The target is a lipocalin family protein from a Flavobacterium species, and the sequence used here may cover only one domain of it. The site of interest combines a patch of beta strand with the loops around it, offering a mixture of hydrophobic side chains, small polar groups and acidic residues. The binder is a nanobody of 119 residues. Every structure and every change in binding described here comes from a computer model, and none has been measured.

Target sequence: MKNIILLFFSFVLISSCSSTSEEVAVDQSEVGTWRLIEVLTDPGDGSGTFQPVVSSKTVTFETNGTVRCLGNLCNLSITSSPQTTGTYSRNTRSITTSNCNQLQLTYEITADELIINYPFIETCKSKYVRIQ

Starting nanobody: QVQLVESGGGLVQAGGSLRLSCAASGSIGLVLWTGWYRQAPGKQRELVATITGGGSTNYADSVKGRFTISRDNAKNTVYLQMNSLKPEDTAVYYCRHVDLDDYGVNRYWGQGTQVTVSS

Predicted structure:
Amino acid sequence: MKNIILLFFSFVLISSCSSTSEEVAVDQSEVGTWRLIEVLTDPGDGSGTFQPVVSSKTVTFETNGTVRCLGNLCNLSITSSPQTTGTYSRNTRSITTSNCNQLQLTYEITADELIINYPFIETCKSKYVRIQ
Amino acid sequence: QVQLVESGGGLVQAGGSLRLSCAASGSIGLVLWTGWYRQAPGKQRELVATITGGGSTNYADSVKGRFTISRDNAKNTVYLQMNSLKPEDTAVYYCRHVDLDDYGVNRYWGQGTQVTVSS
């Protein structure tokens, strides 16, 4: 019984590495599912503000480097179809879309918000909230 | 599709006033912003004033305090009240309309209305 308890206590310290997984140096802040809540367009003078939308559009960042979108990942449309995909890079905080001339987007994570930046002449951004 | 009809341009003496209108019709999505641009002969088109769907406004420094942008949601019409007009305000004024629908962001230009300010 004493030896088993010591082994389990050591295993609990390894399981405390599961808490360390929550503190893992690999930042997985983008991983999960996000729902569209706001869009921004800016006429080029910095006056644009986020405007709320009602949408079921989602983006899901997978650990394997895939982004899956219920909706069109390539633009600010608010419908949740078609299904589209891309890949992402944590190092550059970028998304490469699969079917839009490989349009490259950037993203930011702040608290529970995800912002996707679109590389258009007039600034376009979409804001998502985490749902998973 | 959205159609834009601009009106209210014309000839005015320096110090005078004009009111431009931009009436939007057709299948209008969620309005993100509407704005006025102007283009003087030989110059690039420049942003003059904007109003967001939420009602926030912004102005170019050259027109602050003289121009006021406003919107009538019931008429889908955006106005530019131009006071204390100067010869430097002479330009073709263009309405810019930006909205959002199920297919994305849609951007439209009006055909322009001439404003001429004489000294």
């Amino acid at each position: 019984m004493k030896n088993i308890i010591l082994l389990f206590f050591s295993f609990v310290l390894i399981s405390s590495c599961s808490s360390t997984s929550e503190e893992v140096a690999v930042d997985q802040s983008e991983v999960g599912t996000w729902r569209l809540i706001e869009v921004l367009t800016d006429p080029g003078d910095g006056s644009g503000t986020f405007q709320p939308v009602v949408s079921s559009k989602t983006v899901t960042f997978e650990t394997n480097g895939t982004v899956r979108c219920l909706g069109n990942l390539c633009n600010l449309s608010i419908t949740s179809s078609p299904q589209t995909t891309g890949t992402y890079s944590r190092n550059t905080r970028s998304i490469t879309t699969s079917n839009c001339n490989q349009l490259q987007l950037t993203y930011e994570i702040t608290a529970d918000e995800l912002i996707i930046n679109y590389p258009f002449i007039e600034t376009c951004k979409s804001k998502y909230v985490r749902i998973q | 599709q959205v159609q834009l009809v601009e009106s209210g341009g014309g000839l005015v003496q320096a110090g005078g006033s004009l009111r431009l209108s931009c009436a939007a019709s057709g299948s209008i999505g969620l309005v993100l912003w509407t704005g006025w641009y102007r283009q003087a002969p030989g110059k690039q088109r420049e942003l003059v004033a904007t109003i967001t769907g939420g009602g926030s406004t912004n102005y170019a420094d050259s027109v602050k305090g003289r121009f006021t942008i406003s919107r009538d949601n019931a008429k889908n019409t955006v106005y530019l009240q131009m006071n204390s007009l100067k010869p430097e305000d002479t330009a073709v004024y263009y309405c810019r309309h930006v909205d959002l629908d199920d297919y994305g962001v849609n951007r439209y230009w009006g055909q322009g209305t001439q404003v001429t300010v004489s000294s």

Residues are numbered sequentially along each chain, so the nanobody's numbers do not follow a standard antibody scheme.

In the starting complex, all three of the nanobody's binding loops reach the target. From CDR1, Leu32 rests on the target's Val39, Thr41 and Gln51, while Trp33 hydrogen bonds to Thr41 and lies against Pro43. Framework Leu47 and CDR2 Thr50 also meet that proline. From CDR3, Leu100 touches the target's Val39, Leu76 and Ile78, and both Arg96 and Arg107 form salt bridges with its Glu122. Each step makes one edit to the nanobody and is compared with the baseline, the best design so far.

The first step changes Asp102 to Gln in CDR3, and predicted binding is about the same. The aspartate lies against the target's Thr79, whereas the longer, neutral glutamine only brushes Ser77, Ile78 and Thr79. The binder's Leu32 also loses touch with the target's Thr41. Since removing the charge makes so little difference, it is probably not doing important work here. The starting design remains the baseline.

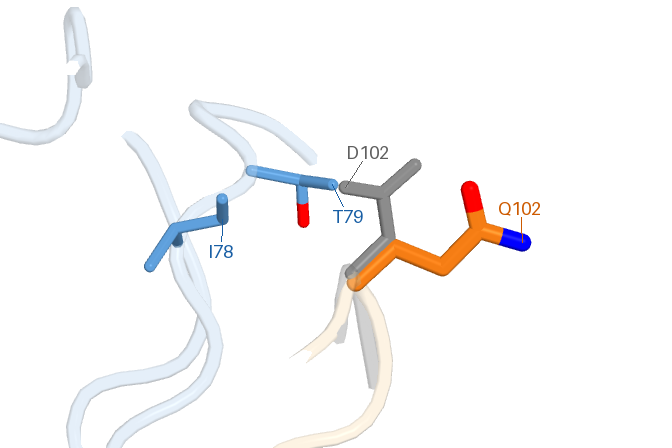
Asp102 to Gln near the target's Ile78 and Thr79, with the old side chain in gray, the new one in orange and target residues in blue. These views use one predicted model apiece and draw its polar contacts as dashes; the discussion ignores those that don't recur across predictions.

Changing Arg107 to Tyr, also in CDR3, is predicted to boost binding. The arginine's salt bridge with the target's Glu122 gives way to a tyrosine resting against the same residue. Elsewhere, the binder's Leu30 meets Val53 and its Thr52 meets Gln51, while Leu32 and Trp33 stop packing against Thr41 and Gly54 loses a backbone hydrogen bond to Gln51.

Giving up a salt bridge can be affordable, because charged groups must shed water to pair, and Arg96 already supplies a partner for this glutamate. With so many contacts shifting, though, the gain may come from how the whole nanobody settles. Tyr107 joins the baseline.

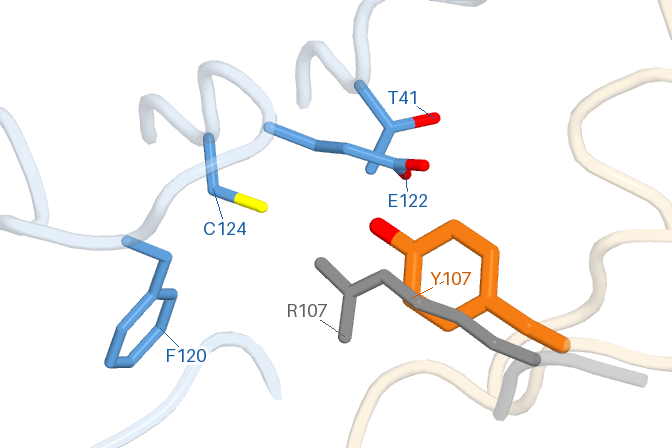
Arg107 to Tyr beside the target's Thr41, Phe120, Glu122 and Cys124.

Next, Leu30 to Ile in CDR1 gives a design that is expected to be a stronger binder. Both side chains lie against the target's Val53, so the hydrophobic pairing is preserved. The differences appear elsewhere: the binder's Leu32 regains Thr41, Tyr107 forms a hydrogen bond to Glu122, and the backbone of Asp101 hydrogen bonds to the backbone of the target's Ile78. Isoleucine branches closer to the main chain than leucine does, which may seat CDR1 in a way that also suits CDR3. Ile30 is carried forward.

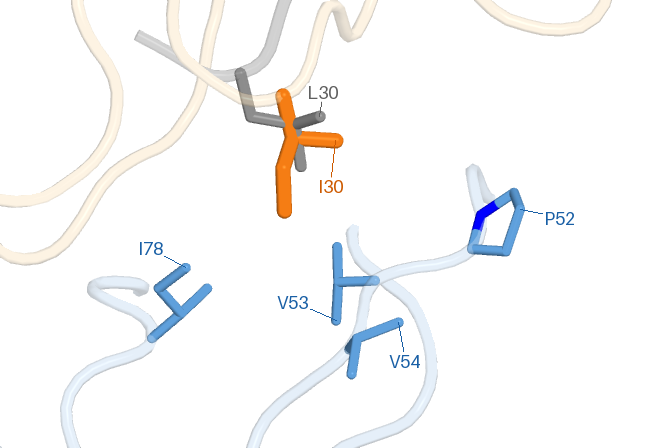
Leu30 to Ile with the target's Pro52, Val53, Val54 and Ile78.

With Leu100 to Phe in CDR3, predicted binding is far weaker. In the baseline, this leucine sits among the target's Val39, Val53, Leu76 and Ile78, an entirely aliphatic cluster. The phenylalanine variant cannot be placed reliably on the target, so there are no new contacts to interpret. A plausible reading is that a larger, rigid ring does not fit the space, however hydrophobic it is. The baseline keeps leucine.

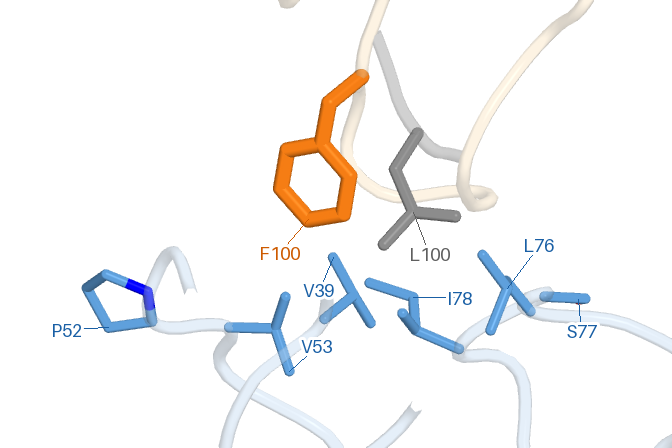
Leu100 to Phe among the target's Val39, Pro52, Val53, Leu76, Ser77 and Ile78.

Changing Asp102 to Glu leaves predicted binding essentially unchanged. Glutamate keeps the negative charge, adds a methylene group and rests on the target's Thr79 just as aspartate does. Together with the glutamine result, this suggests a position that tolerates modest changes in length and charge. Asp102 stays.

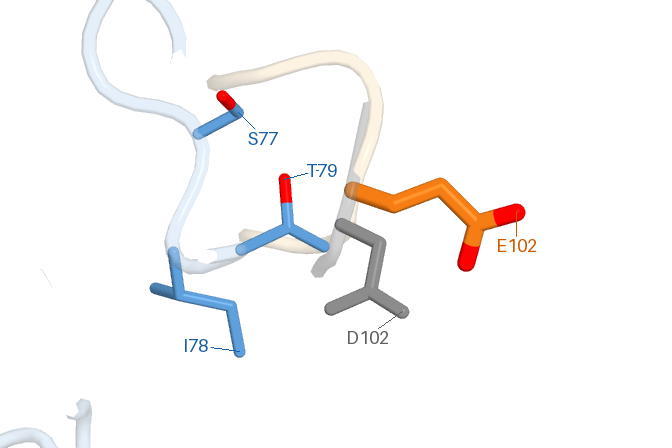
Asp102 to Glu alongside the target's Ser77, Ile78 and Thr79.

In CDR1, Leu32 to Asn is predicted to diminish binding sharply. Leucine covers the target's Val39, Thr41 and Gln51. Asparagine still touches Thr41 and makes hydrogen bonds to its side chain and to the backbones of Val39 and Thr41. The binder's Trp33 regains its packing against Thr41, but Leu100 loses Leu76 and Tyr107 loses its hydrogen bond to Glu122.

New hydrogen bonds can look attractive in a structure, yet they often just replace bonds that both partners already make with water. Here they apparently fail to pay for the lost hydrophobic cover over Val39. The edit is dropped.

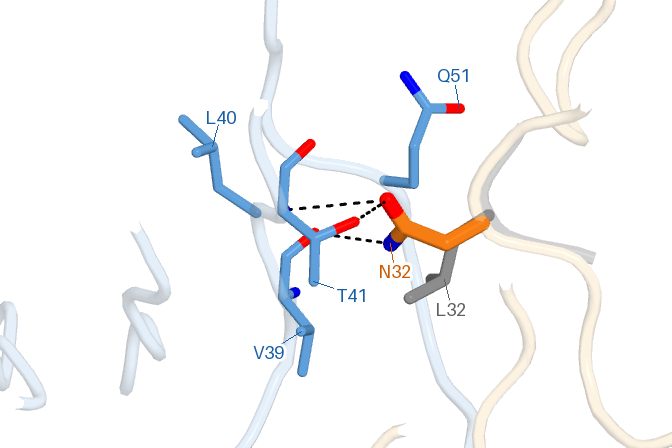
Leu32 to Asn next to the target's Val39, Leu40, Thr41 and Gln51.

The following step changes Leu100 to Ile, and predicted binding is stronger. Isoleucine touches the same target residues as leucine: Val39, Val53, Leu76 and Ile78. No contact is added, and the binder even loses the Leu32 contact with Thr41 and the Tyr107 hydrogen bond to Glu122. The contacts alone therefore do not explain the gain. Given the phenylalanine result, the cluster seems to favor a side chain of about this volume, with isoleucine perhaps matching its shape more closely. The baseline now carries Ile30, Ile100 and Tyr107.

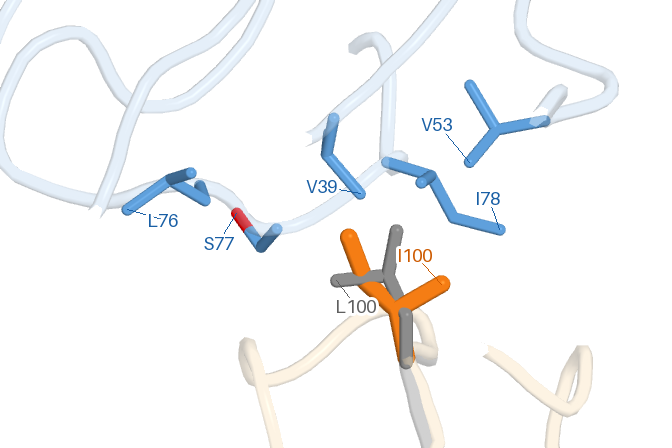
Leu100 to Ile among the target's Val39, Val53, Leu76, Ser77 and Ile78.

One position along CDR3, Asp101 to Glu is expected to make a much weaker binder. The backbone hydrogen bond from Asp101 to the target's Ile78 disappears, and glutamate only grazes Ser77 and Ile78. The binder's Ile30 also comes away from Val53, although Asn58 gains a hydrogen bond to Ser47. Glutamate has the same backbone atoms as aspartate, so the effect is presumably indirect: the shorter side chain may help hold the loop in the shape that bond requires. Asp101 is retained.

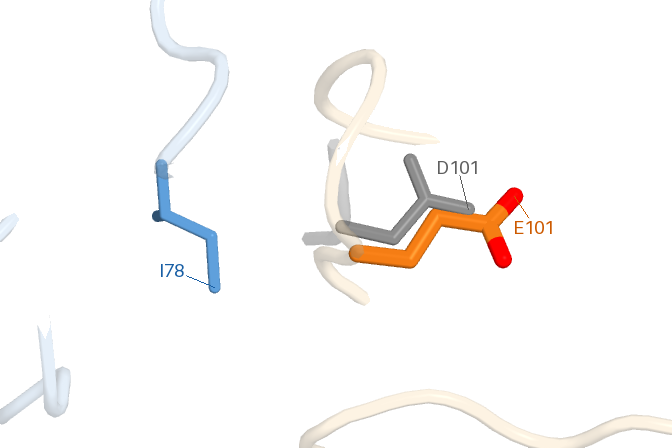
Asp101 to Glu beside the target's Ile78.

Back in CDR1, Leu32 to Trp is predicted to diminish binding greatly. In the current baseline, leucine rests on the target's Val39. With tryptophan, the model finds no dependable arrangement of the complex. The bulky indole may simply need more room than this stretch of strand allows, though that cannot be checked against contacts. The baseline is unchanged.

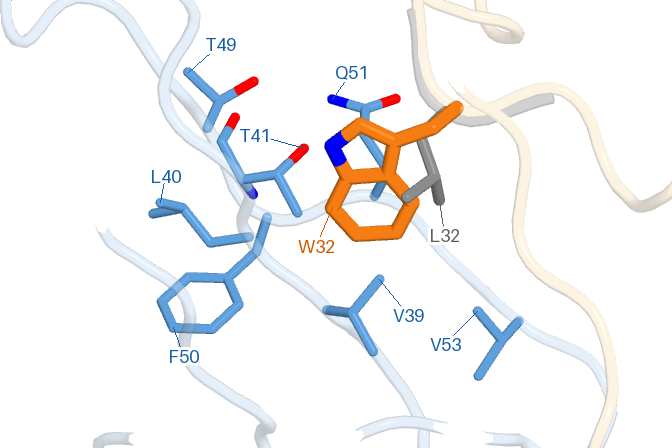
Leu32 to Trp, laid onto the baseline's pose, with the target's Val39, Leu40, Thr41, Thr49, Phe50, Gln51 and Val53.

For Leu32 to Phe, predicted binding is far weaker than the baseline's. Where leucine touches Val39, the ring reaches the target's Val39, Thr41, Gln51 and Val53, and the binder's Ile30 loses its own contact with Val53. Touching more residues need not mean fitting better, and the ring may be crowding out its neighbor. Across the three substitutions, position 32 appears to need both hydrophobic character and moderate size. Leucine stays.

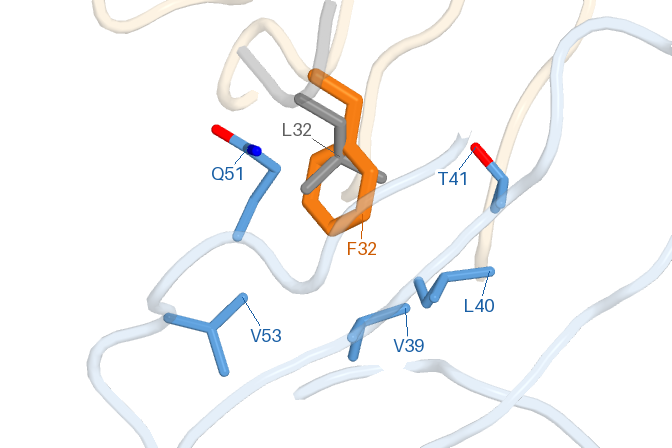
Leu32 to Phe with the target's Val39, Leu40, Thr41, Gln51 and Val53.

Changing Gly104 to Ile in CDR3 is expected to give a far weaker binder. The glycine makes only glancing contact with the target's Leu76 and Ser77, and the isoleucine variant yields no trustworthy model of the complex. Glycine can adopt backbone angles that are difficult for other residues, particularly those branched near the main chain, so isoleucine may distort the loop or collide with the target. The edit is not kept.

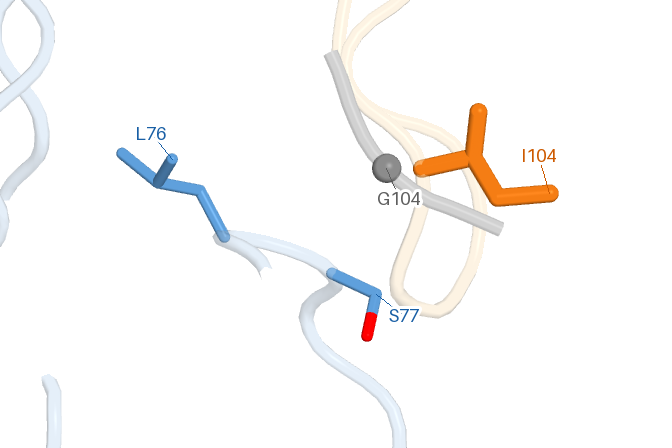
Gly104 to Ile, laid onto the baseline's pose, near the target's Leu76 and Ser77.

Thr34 to Met, in CDR1, has no appreciable effect on predicted binding. Neither side chain makes a consistent contact with the target. The binder's Asn58 picks up a hydrogen bond to the target's Ser47, without evident benefit. Position 34 seems to lie outside the working interface, and the baseline keeps threonine.

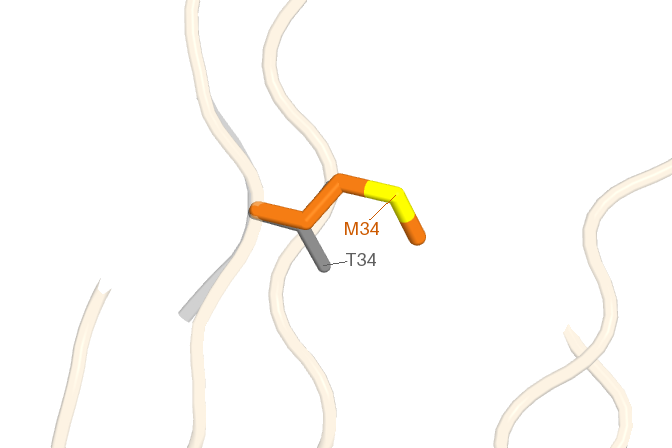
Thr34 to Met, with no target residue close enough to be drawn.

With Gly104 to Asn, predicted binding is weaker. Glycine skims the target's Leu76 and Ser77, and asparagine similarly skims Asn75 and Ser77, so the contacts offer little explanation. Asparagine tolerates glycine-like backbone angles better than isoleucine does, which could account for its smaller penalty. Both results fit a turn that needs flexibility or has little spare room. Gly104 remains.

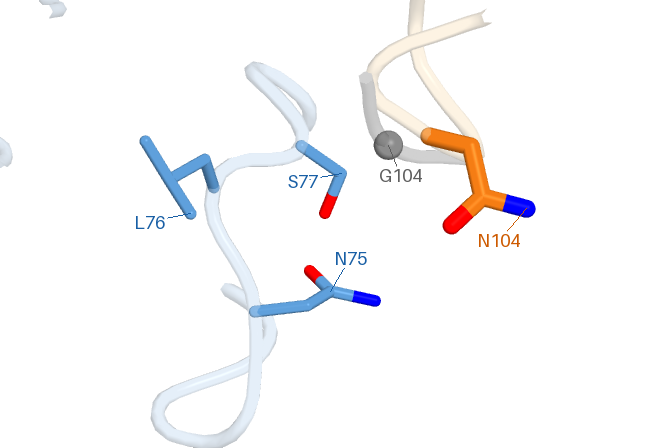
Gly104 to Asn near the target's Asn75, Leu76 and Ser77.

At the neighboring position, Tyr103 to Trp leaves predicted binding about level. Although Tyr103 makes a backbone hydrogen bond to the target's Asn75 in the starting design, in this baseline it has only slight contact with Asn75 and Ser77, as does tryptophan. The larger ring apparently finds no extra surface to cover, and tyrosine is kept.

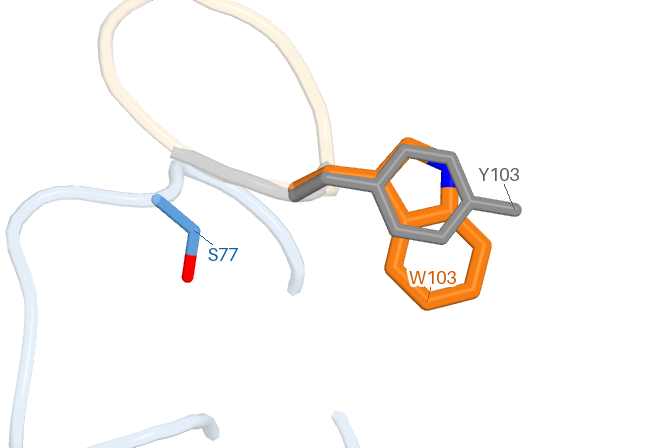
Tyr103 to Trp beside the target's Ser77.

In CDR1, Trp33 to Val is predicted to diminish binding by a large margin. Tryptophan hydrogen bonds to both the backbone and the side chain of the target's Thr41 and lies against Pro43. Valine does none of this and merely brushes Ser47.

The surroundings change as well. The binder's Leu47 and Thr50 leave Pro43, and framework Tyr37 exchanges a hydrogen bond to that proline's backbone for one to Asp45. New contacts from Ile30 to the target's Ile78 and from Arg96 to Pro43 do not compensate. Tryptophan, with its broad face and ring nitrogen, probably organizes this side of the interface, and it stays.

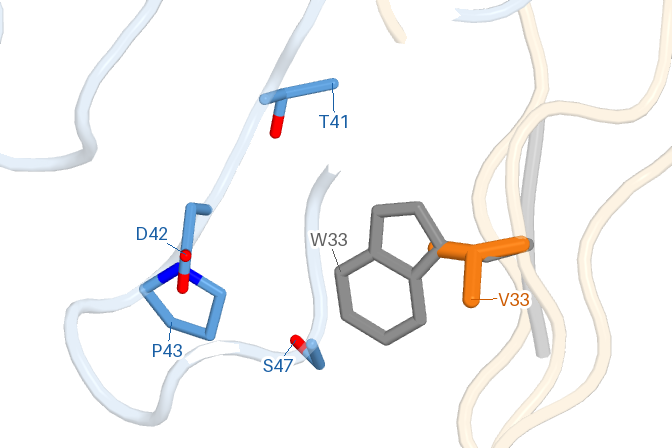
Trp33 to Val with the target's Thr41, Asp42, Pro43 and Ser47.

Changing Gly54 to Asp in CDR2 makes little difference to predicted binding. Glycine only grazes the target's Gln51, while the aspartate variant forms a hydrogen bond to it through the binder's backbone. Meanwhile, the binder's Ile100 loses contact with Val53. The two changes may offset each other, or both may be minor. The baseline keeps Gly54.

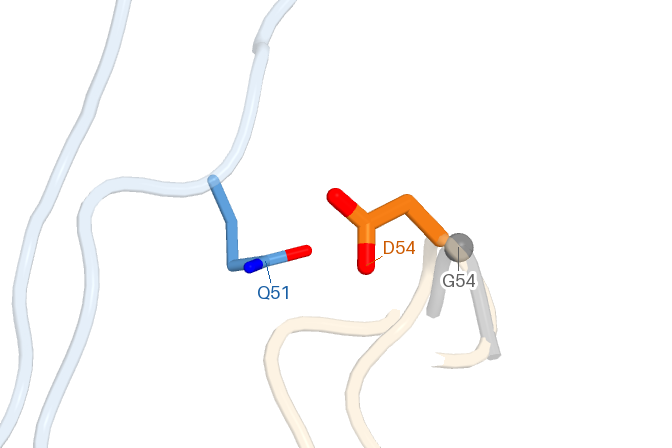
Gly54 to Asp next to the target's Gln51.

The best design overall carries three edits: Leu30 to Ile, Leu100 to Ile and Arg107 to Tyr. It is expected to be a much stronger binder than the starting nanobody, and its interface is modelled with confidence.

Final nanobody: QVQLVESGGGLVQAGGSLRLSCAASGSIGIVLWTGWYRQAPGKQRELVATITGGGSTNYADSVKGRFTISRDNAKNTVYLQMNSLKPEDTAVYYCRHVDIDDYGVNYYWGQGTQVTVSS

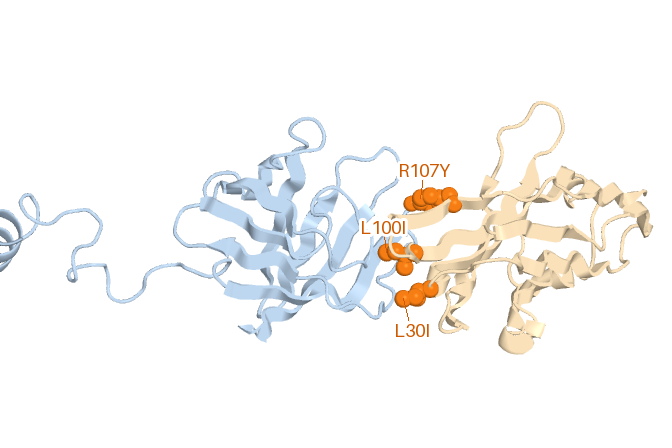
The whole final complex, with the target in pale blue, the binder in pale orange and the side chains that differ from the start as orange spheres.

Against this target, the predictions favor medium-sized aliphatic side chains over the hydrophobic patch: Ile100 among the target's Val39, Val53, Leu76 and Ile78, Leu32 on Val39 and Ile30 on Val53. Val105 adds cover over Thr41 and Leu76, though it is not varied here. The predictions also favor Trp33 bonding to the target's Thr41, with Tyr37, Leu47 and Thr50 joining it around Pro43. Arg96 supplies the salt bridge to the target's Glu122, and tyrosine is preferred to a second arginine at 107, even though it holds no steady contact in the final model.

In CDR3, the predictions favor keeping Asp101, whose backbone pairs with the target's Ile78, and Gly104, probably for the sake of loop shape. Binder positions 34, 54, 102 and 103 accept the substitutions tried without a clear gain. The changes to avoid are aromatic rings at 32 or 100, a polar replacement at 32, a small side chain at 33, a longer acid at 101 and added bulk at 104.